The target is a ribonuclease P protein component from Betaproteobacteria.

Target sequence: MIVSSLTRLTNADDFSSVFILRKRFSGEFINIFRKPNQLEYNRFGLIVGKKINKKAVARNYMKRVIRDVLRQFDNSSKLDIIIQVKKNFHKKDYPLVKKDIHSFIKTHAK

Starting minibinder sequence: SRAAAKFMYDTVAFAKKNGFDPDFMLEIIRMYLAKYPNSEVFQKLVKAAEGYVKADTDDPDALVREIRRILEEDRRRQ

Predicted starting complex, target first:
Amino acid sequence: MIVSSLTRLTNADDFSSVFILRKRFSGEFINIFRKPNQLEYNRFGLIVGKKINKKAVARNYMKRVIRDVLRQFDNSSKLDIIIQVKKNFHKKDYPLVKKDIHSFIKTHAK
Amino acid sequence: SRAAAKFMYDTVAFAKKNGFDPDFMLEIIRMYLAKYPNSEVFQKLVKAAEGYVKADTDDPDALVREIRRILEEDRRRQ
């Protein structure tokens, strides 16, 4: 199993430009926005709003789950990616969240 | 810069349209302040967004309108 290093998307203009293409992948628990970049690796932004869960520890848990799933896949597609959680999830939902992300990677991460 | 503020505004408006909540809009604005830490306009925008989030209203259109108002006021000073 190759565990990929995850690089965060933190530059304001780069973060904003992911939305320019307005391409959205919609799963059950997440939306994914992406844009090709000029780098040799993927960058990720993970967004969990307070309307999804008011507790910071729960929002951090959801981000950790998403990072864990992302590390299980080789993401050499050179994309800037923003993942928006749109539905609260717990440990029991892990297989379904993995399915959402796996579906995106299978069809868009090439 | 003024181009950066407009790009930020367009991003926040798009995020509002796609159902992102005000906390996310505040995070976007904070990213711009981090890039331009001495910008009075971004300092004002962060304070306004923080006040809006603290008030905990469910009206993201109000935040977008306030951002536009602050940007237009800053434009007139230049």

All structures here are predicted, and every binding outcome is computed from their interfaces rather than measured.

Design 1 changes the binder's D to E at position 23 and Y to W at position 32, and predicted affinity falls sharply. Originally, D23 forms a salt bridge with target K50, while Y32 rests on target A12 and hydrogen-bonds to D13 and S16. The variant cannot be placed reliably, and like any design that fails to improve, it is discarded.

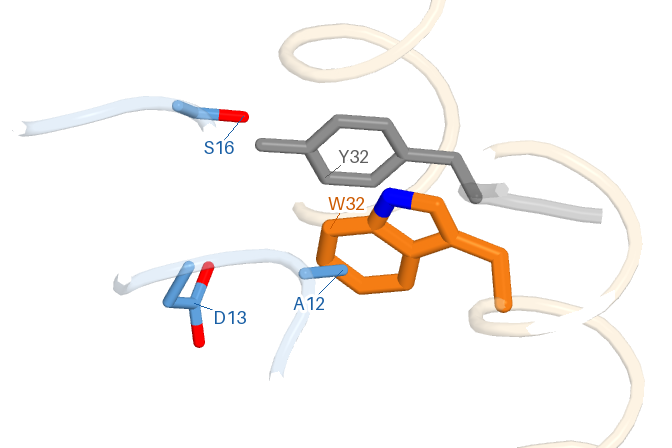
Y to W at position 32 near target A12, D13 and S16, with the old side chain gray, the new one orange and target residues blue. Only one of the repeated predictions is pictured each time, with dashes for its possible hydrogen bonds; some don't hold up in repeat predictions, and the text doesn't count them.

Design 2 substitutes F to Y at positions 7 and 14, F to N at position 20 and F to L at position 24. It ranks worse than the start. Its binding mode is uncertain, but F20 and F24 both lay against target F19 and I47, a nonpolar patch that probably suits asparagine poorly.

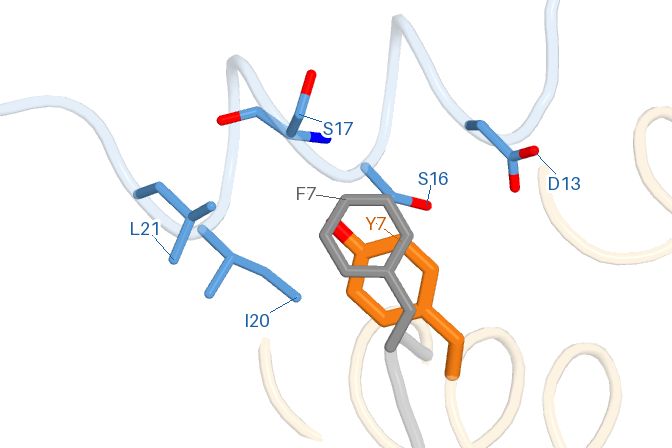
F to Y at position 7, with target D13, S16, S17, I20 and L21.

With K to E at position 6 and D to E at position 10, design 3 scores above the start. Neither position steadily touches the target before or after, so the contacts do not explain the gain. This becomes the best design so far.

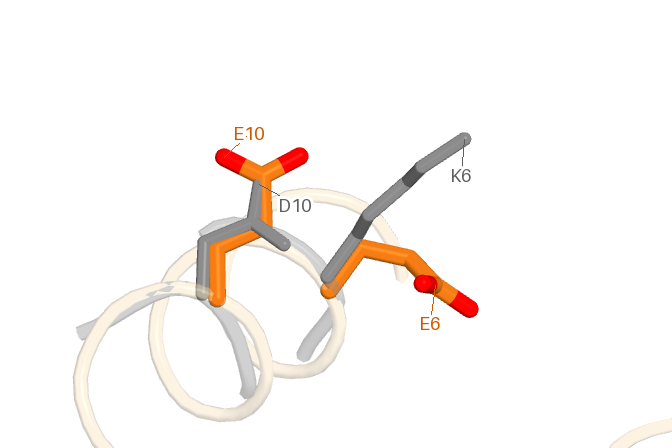
K to E at position 6 and D to E at position 10, with no target residue close enough to draw.

Design 4 brings F to I at position 14 and I to M at position 28, and computed binding goes down steeply. F14 had covered target F19 and I20, while I28 only grazed F15. Without a dependable model of the new complex, the cause is unclear.

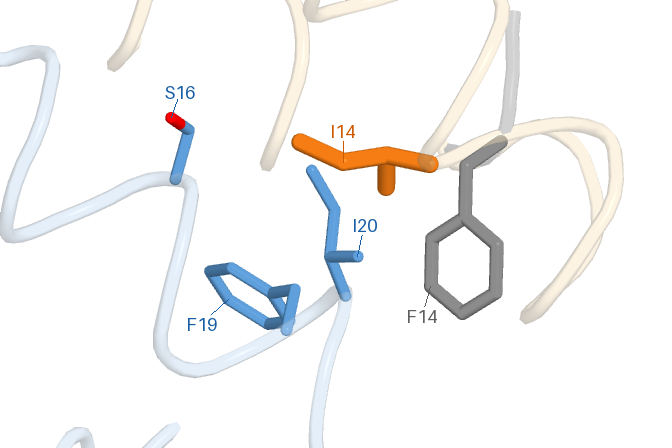
F to I at position 14 beside target S16, F19 and I20.

In design 5, E to D at position 27 and Y to L at position 32 are predicted to diminish binding greatly. No trustworthy pose emerges. E27 had no stable contact, so suspicion falls on leucine, which cannot reproduce the tyrosine's hydrogen bonds to target D13 and S16.

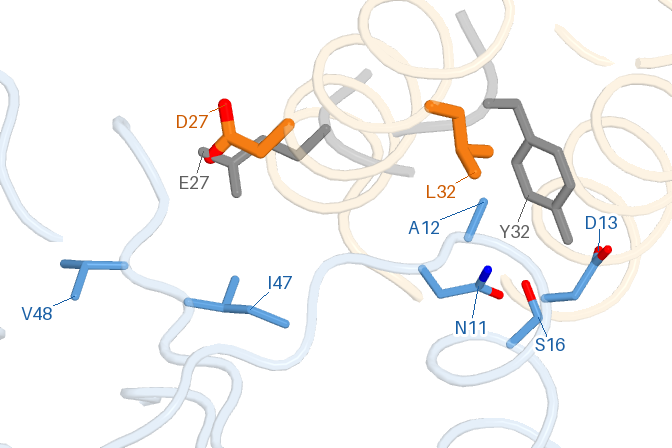
Y to L at position 32 and E to D at position 27, overlaid on the earlier pose near target A12, D13, S16 and I47.

Design 6 combines D to E at positions 21 and 56, E to D at position 27 and Y to Q at position 32. It ranks far worse than the best design so far. Of the replaced residues, only Y32 was firmly engaged, so losing its ring on target A12 may matter, although the new arrangement is unresolved.

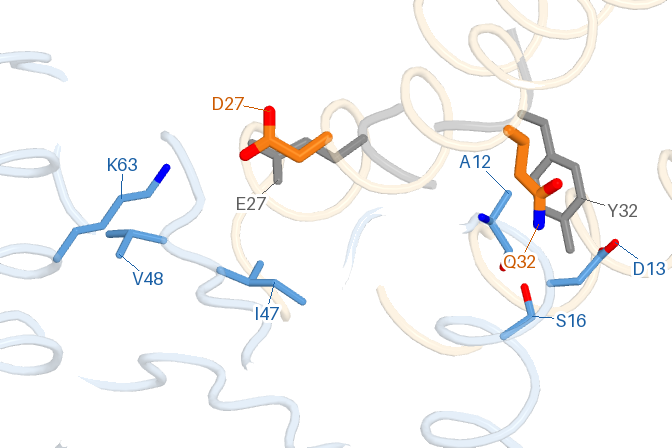
Y to Q at position 32 and E to D at position 27, overlaid on the earlier pose near target A12, D13, S16 and I47.

Design 7 carries F to L at position 7, M to Q at position 31, Y to Q at position 32 and D to E at position 56. Predicted affinity falls a long way, and the binder finds no convincing placement. The glutamines plausibly make poor replacements for M31 and Y32, which together covered nonpolar target A12 and F15.

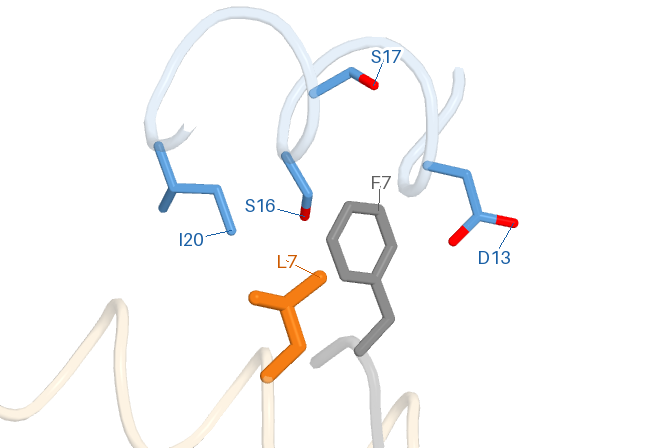
F to L at position 7, overlaid on the earlier pose near target D13, S16, S17 and I20.

In design 8, E to F at position 27 and M to L at position 31 are predicted to boost binding. Where glutamate made no lasting contact, F27 meets target F15 and I47. L31 keeps the methionine's contacts with A12 and F15, and binder I28 now also settles on F15. Fuller burial of this hydrophobic patch is the likely benefit, and both substitutions are kept.

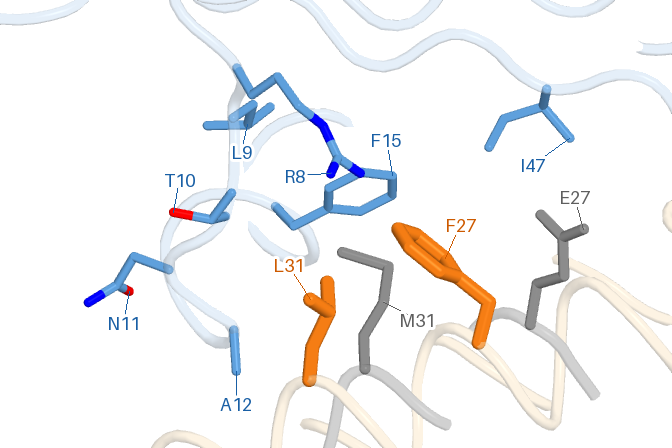
E to F at position 27 and M to L at position 31, with target residues including A12, F15 and I47.

Design 9 makes F to L at position 7 and F to I at position 14, and computed binding goes up. L7 retains target S16 and I20 but releases D13 and S17, while I14 holds F19 and R22 and trades F33 for I20. Binder E10 now reaches target I20 and forms a salt bridge with R22, perhaps because its neighbors are smaller. Both substitutions carry forward; their earlier poor showings apparently depended on the rest of the sequence.

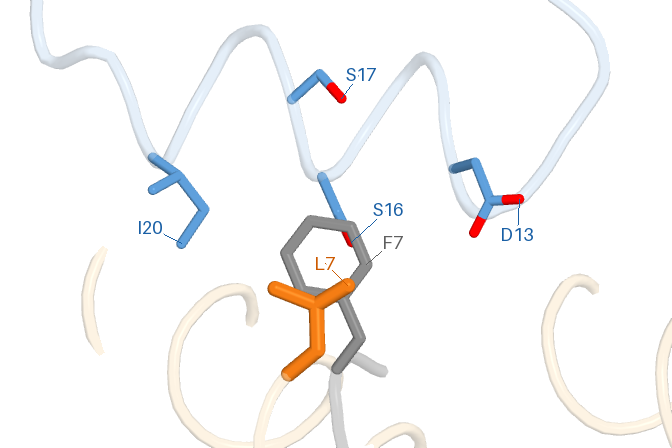
F to L at position 7 beside target D13, S16, S17 and I20.

Design 10, with D to E at position 21 and K to R at position 47, ranks about the same. E21 keeps a hydrogen bond to the backbone of target K50 and adds one at K51, but binder D23 loses its salt bridge to K50, possibly an even trade. Binder R47 has no steady partner, and neither substitution is kept.

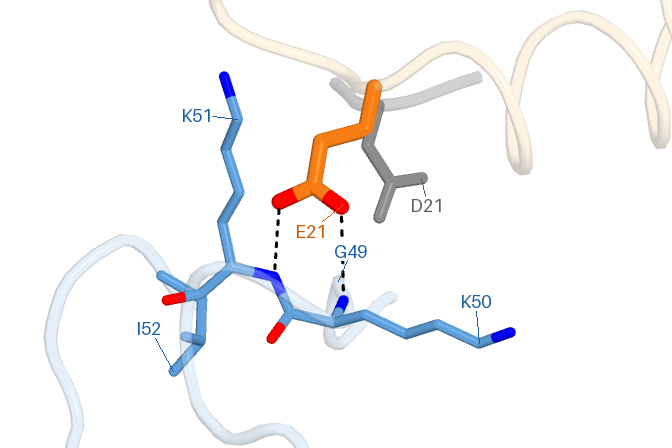
D to E at position 21 near target G49, K50, K51 and I52.

After E to D at position 10 and I to G at position 28, design 11 scores far below the best design so far. Its pose is unreliable. The shorter aspartate may not reach target R22, while glycine removes the side chain that lay on target F15 and could weaken the binder's second helix.

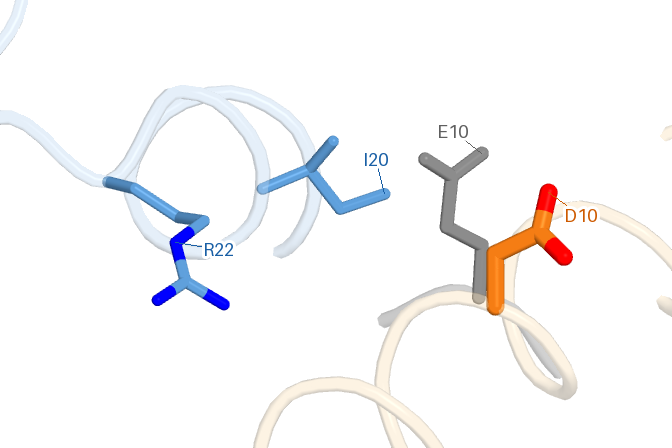
E to D at position 10, with target I20 and R22.

Design 12 introduces E to M at position 10 and F to M at position 24, and predicted affinity falls. M10 loses the salt bridge to target R22 and only brushes I20. M24 keeps target I47 but leaves F15 and F19 for G49 and Q84. The lost charge pair, the lost aromatic packing or both could be responsible.

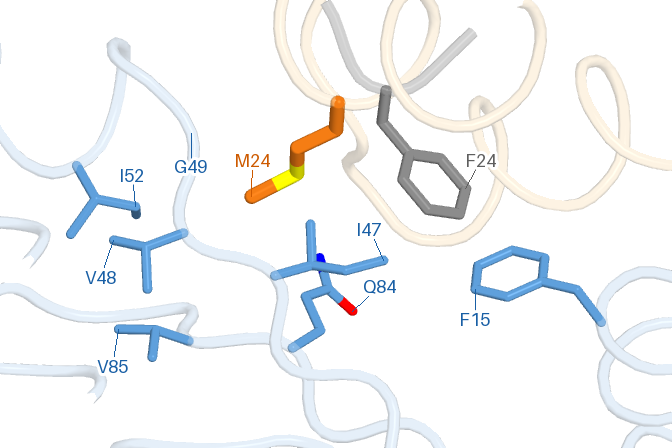
F to M at position 24 among target residues including F15, I47, G49 and Q84.

Design 13 pairs I to V at position 14 with L to Q at position 31 and ranks much worse. V14 keeps target F19 but no longer reaches I20 or R22, and Q31 keeps A12 without N11 or F15. Thinner hydrophobic packing from both interface helices probably accounts for the drop.

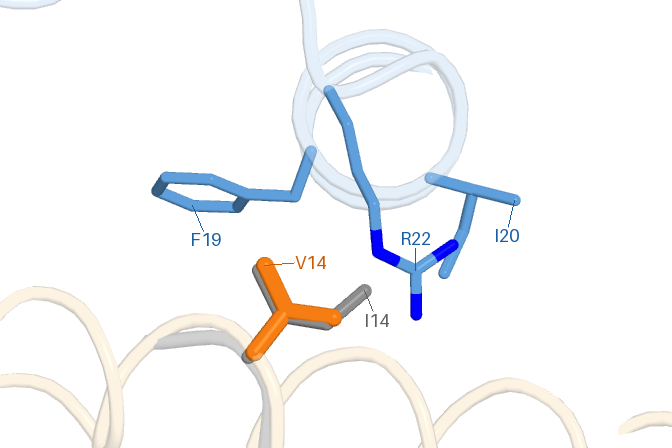
I to V at position 14 beside target F19, I20 and R22.

With T to L at position 11 and L to R at position 31 in design 14, computed binding goes down markedly. The modelled complex is too uncertain to interpret. Chemically, leucine lacks the hydroxyl that T11 offered target S16, and arginine would bring charge to nonpolar A12 and F15.

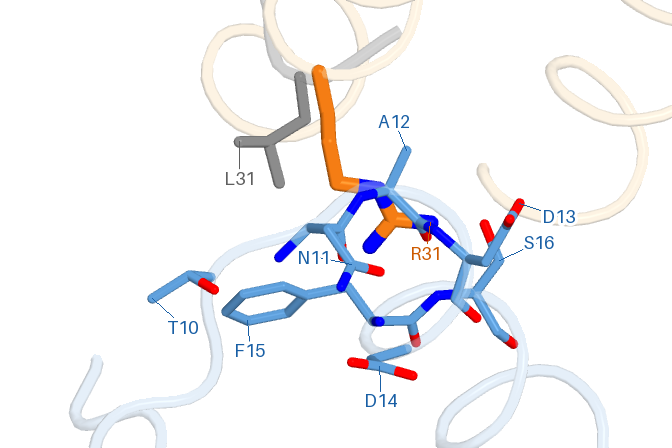
L to R at position 31, overlaid on the earlier pose near target N11, A12 and F15.

Design 15 has N to H at position 18 and L to V at position 31, and it scores far below the best design so far. N18 had touched target F33 and hydrogen-bonded to R24 and, through a backbone interaction, Q84. Histidine may not fit that network and valine may fall short of target F15, but no reliable pose confirms either.

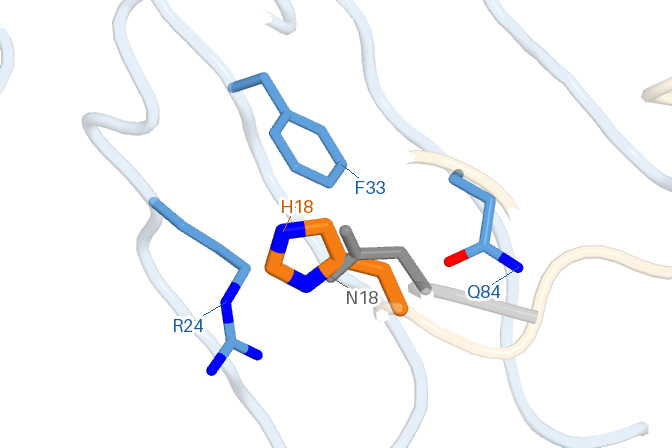
N to H at position 18, with target R24, F33 and Q84.

In design 16, F to P at position 20 and L to V at position 31 are predicted to diminish binding severely. The binder's position is again ill-defined. Proline is unlikely to fill the place of F20 against target F19, F33, I47 and Q84, and valine is both shorter than leucine and less favorable in a helix.

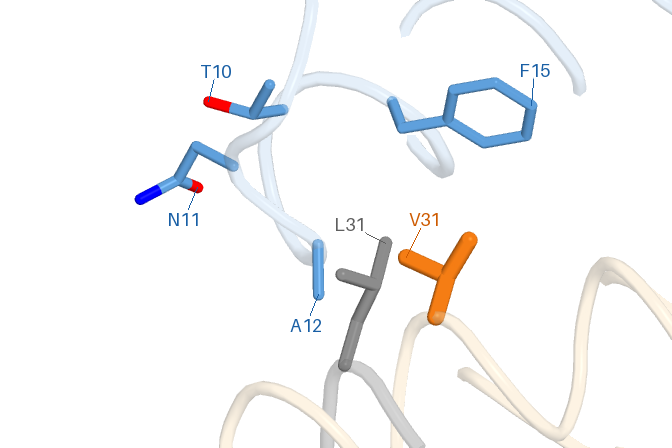
L to V at position 31 near target T10, N11, A12 and F15.

Design 17 combines R to N at position 2, K to E at position 17, D to E at position 21 and I to M at position 28. Predicted affinity rises. Previously unengaged, position 17 takes over the salt bridge to target R22 from binder E10. E21 bonds to the backbone of target K51 instead of K50, M28 stays on F15, and N2 makes no steady contact. Added negative charge may suit this basic surface, although binder D23 loses its salt bridge and no substitution can be credited alone. All four are kept.

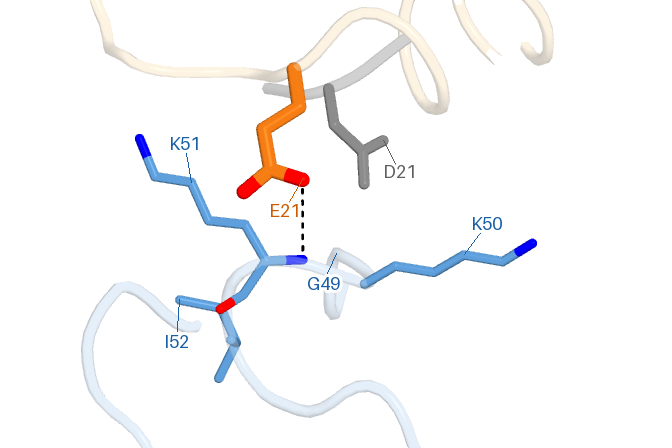
D to E at position 21 beside target G49, K50, K51 and I52.

Design 18 changes L to N at position 7 and Y to L at position 32, and it ranks far worse. N7 still touches target I20 and L32 still touches A12, but both lose S16. The missing packing and tyrosine hydrogen bond at that serine are a likely cause.

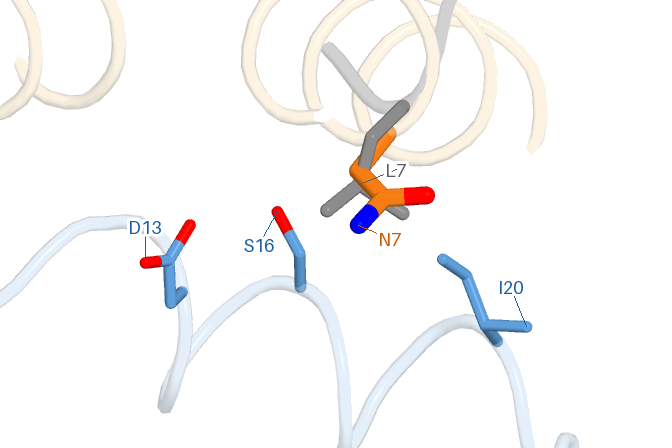
L to N at position 7, with target D13, S16 and I20.

With L to D at position 7 and F to V at position 27 in design 19, computed binding goes down sharply. D7 only skims target S16 and I20, where leucine sat snugly, and may be repelled by nearby target D13. V27 appears too short to keep the phenylalanine's contact with target F15.

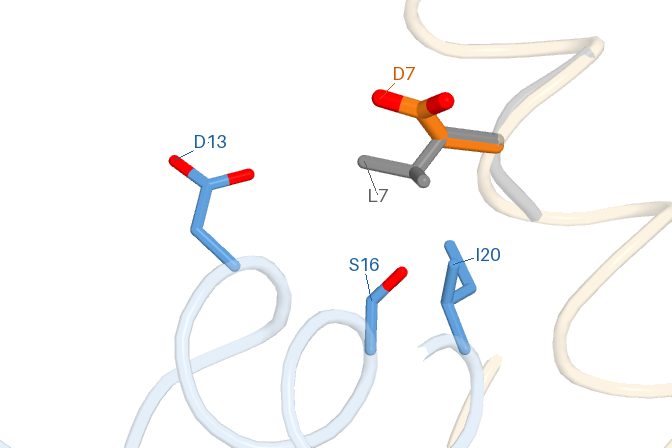
L to D at position 7, with target D13, S16 and I20.

The best design overall is design 17, which ranks far better than the start and has a confidently predicted interface.

Final sequence: SNAAAELMYETVAIAKENGFEPDFMLFMIRLYLAKYPNSEVFQKLVKAAEGYVKADTDDPDALVREIRRILEEDRRRQ

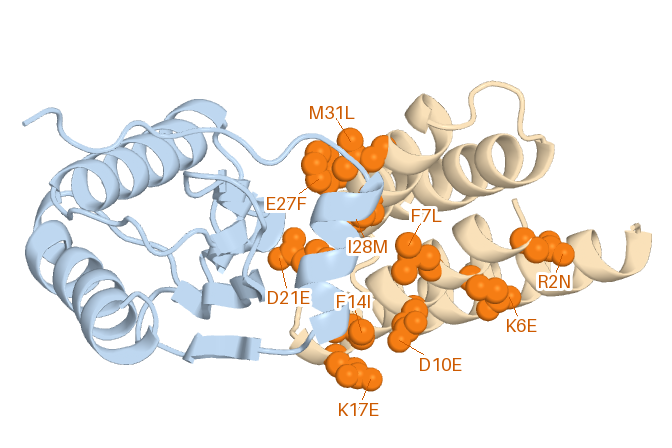
The final complex, with the target pale blue, the binder pale orange and side chains that differ from the start as orange spheres.

For this target, the predictions favor hydrophobic cover over A12, F15, F19, I20, F33 and I47. The binder supplies it with aliphatic L7 and I14, aromatic F20, F24 and F27, methionine or isoleucine at position 28, and L31. Polar groups border this core: binder T11 and Y32 hydrogen-bond to target S16, N18 to target R24 and Q84, and E21 and D23 to the backbone of target K51 and K50. Binder E17, D56 and D58 pair with target R22, K54 and K51, and binder K35 with target D13.

The predictions disfavor replacing Y32, placing glutamine, arginine or valine at position 31, placing asparagine or aspartate at position 7, removing the rings at positions 20, 24 and 27, and shrinking position 14 to valine or 28 to glycine. Because every design carries several substitutions, these preferences are inferences, best supported at positions 31 and 32, where the pattern recurs with different partners.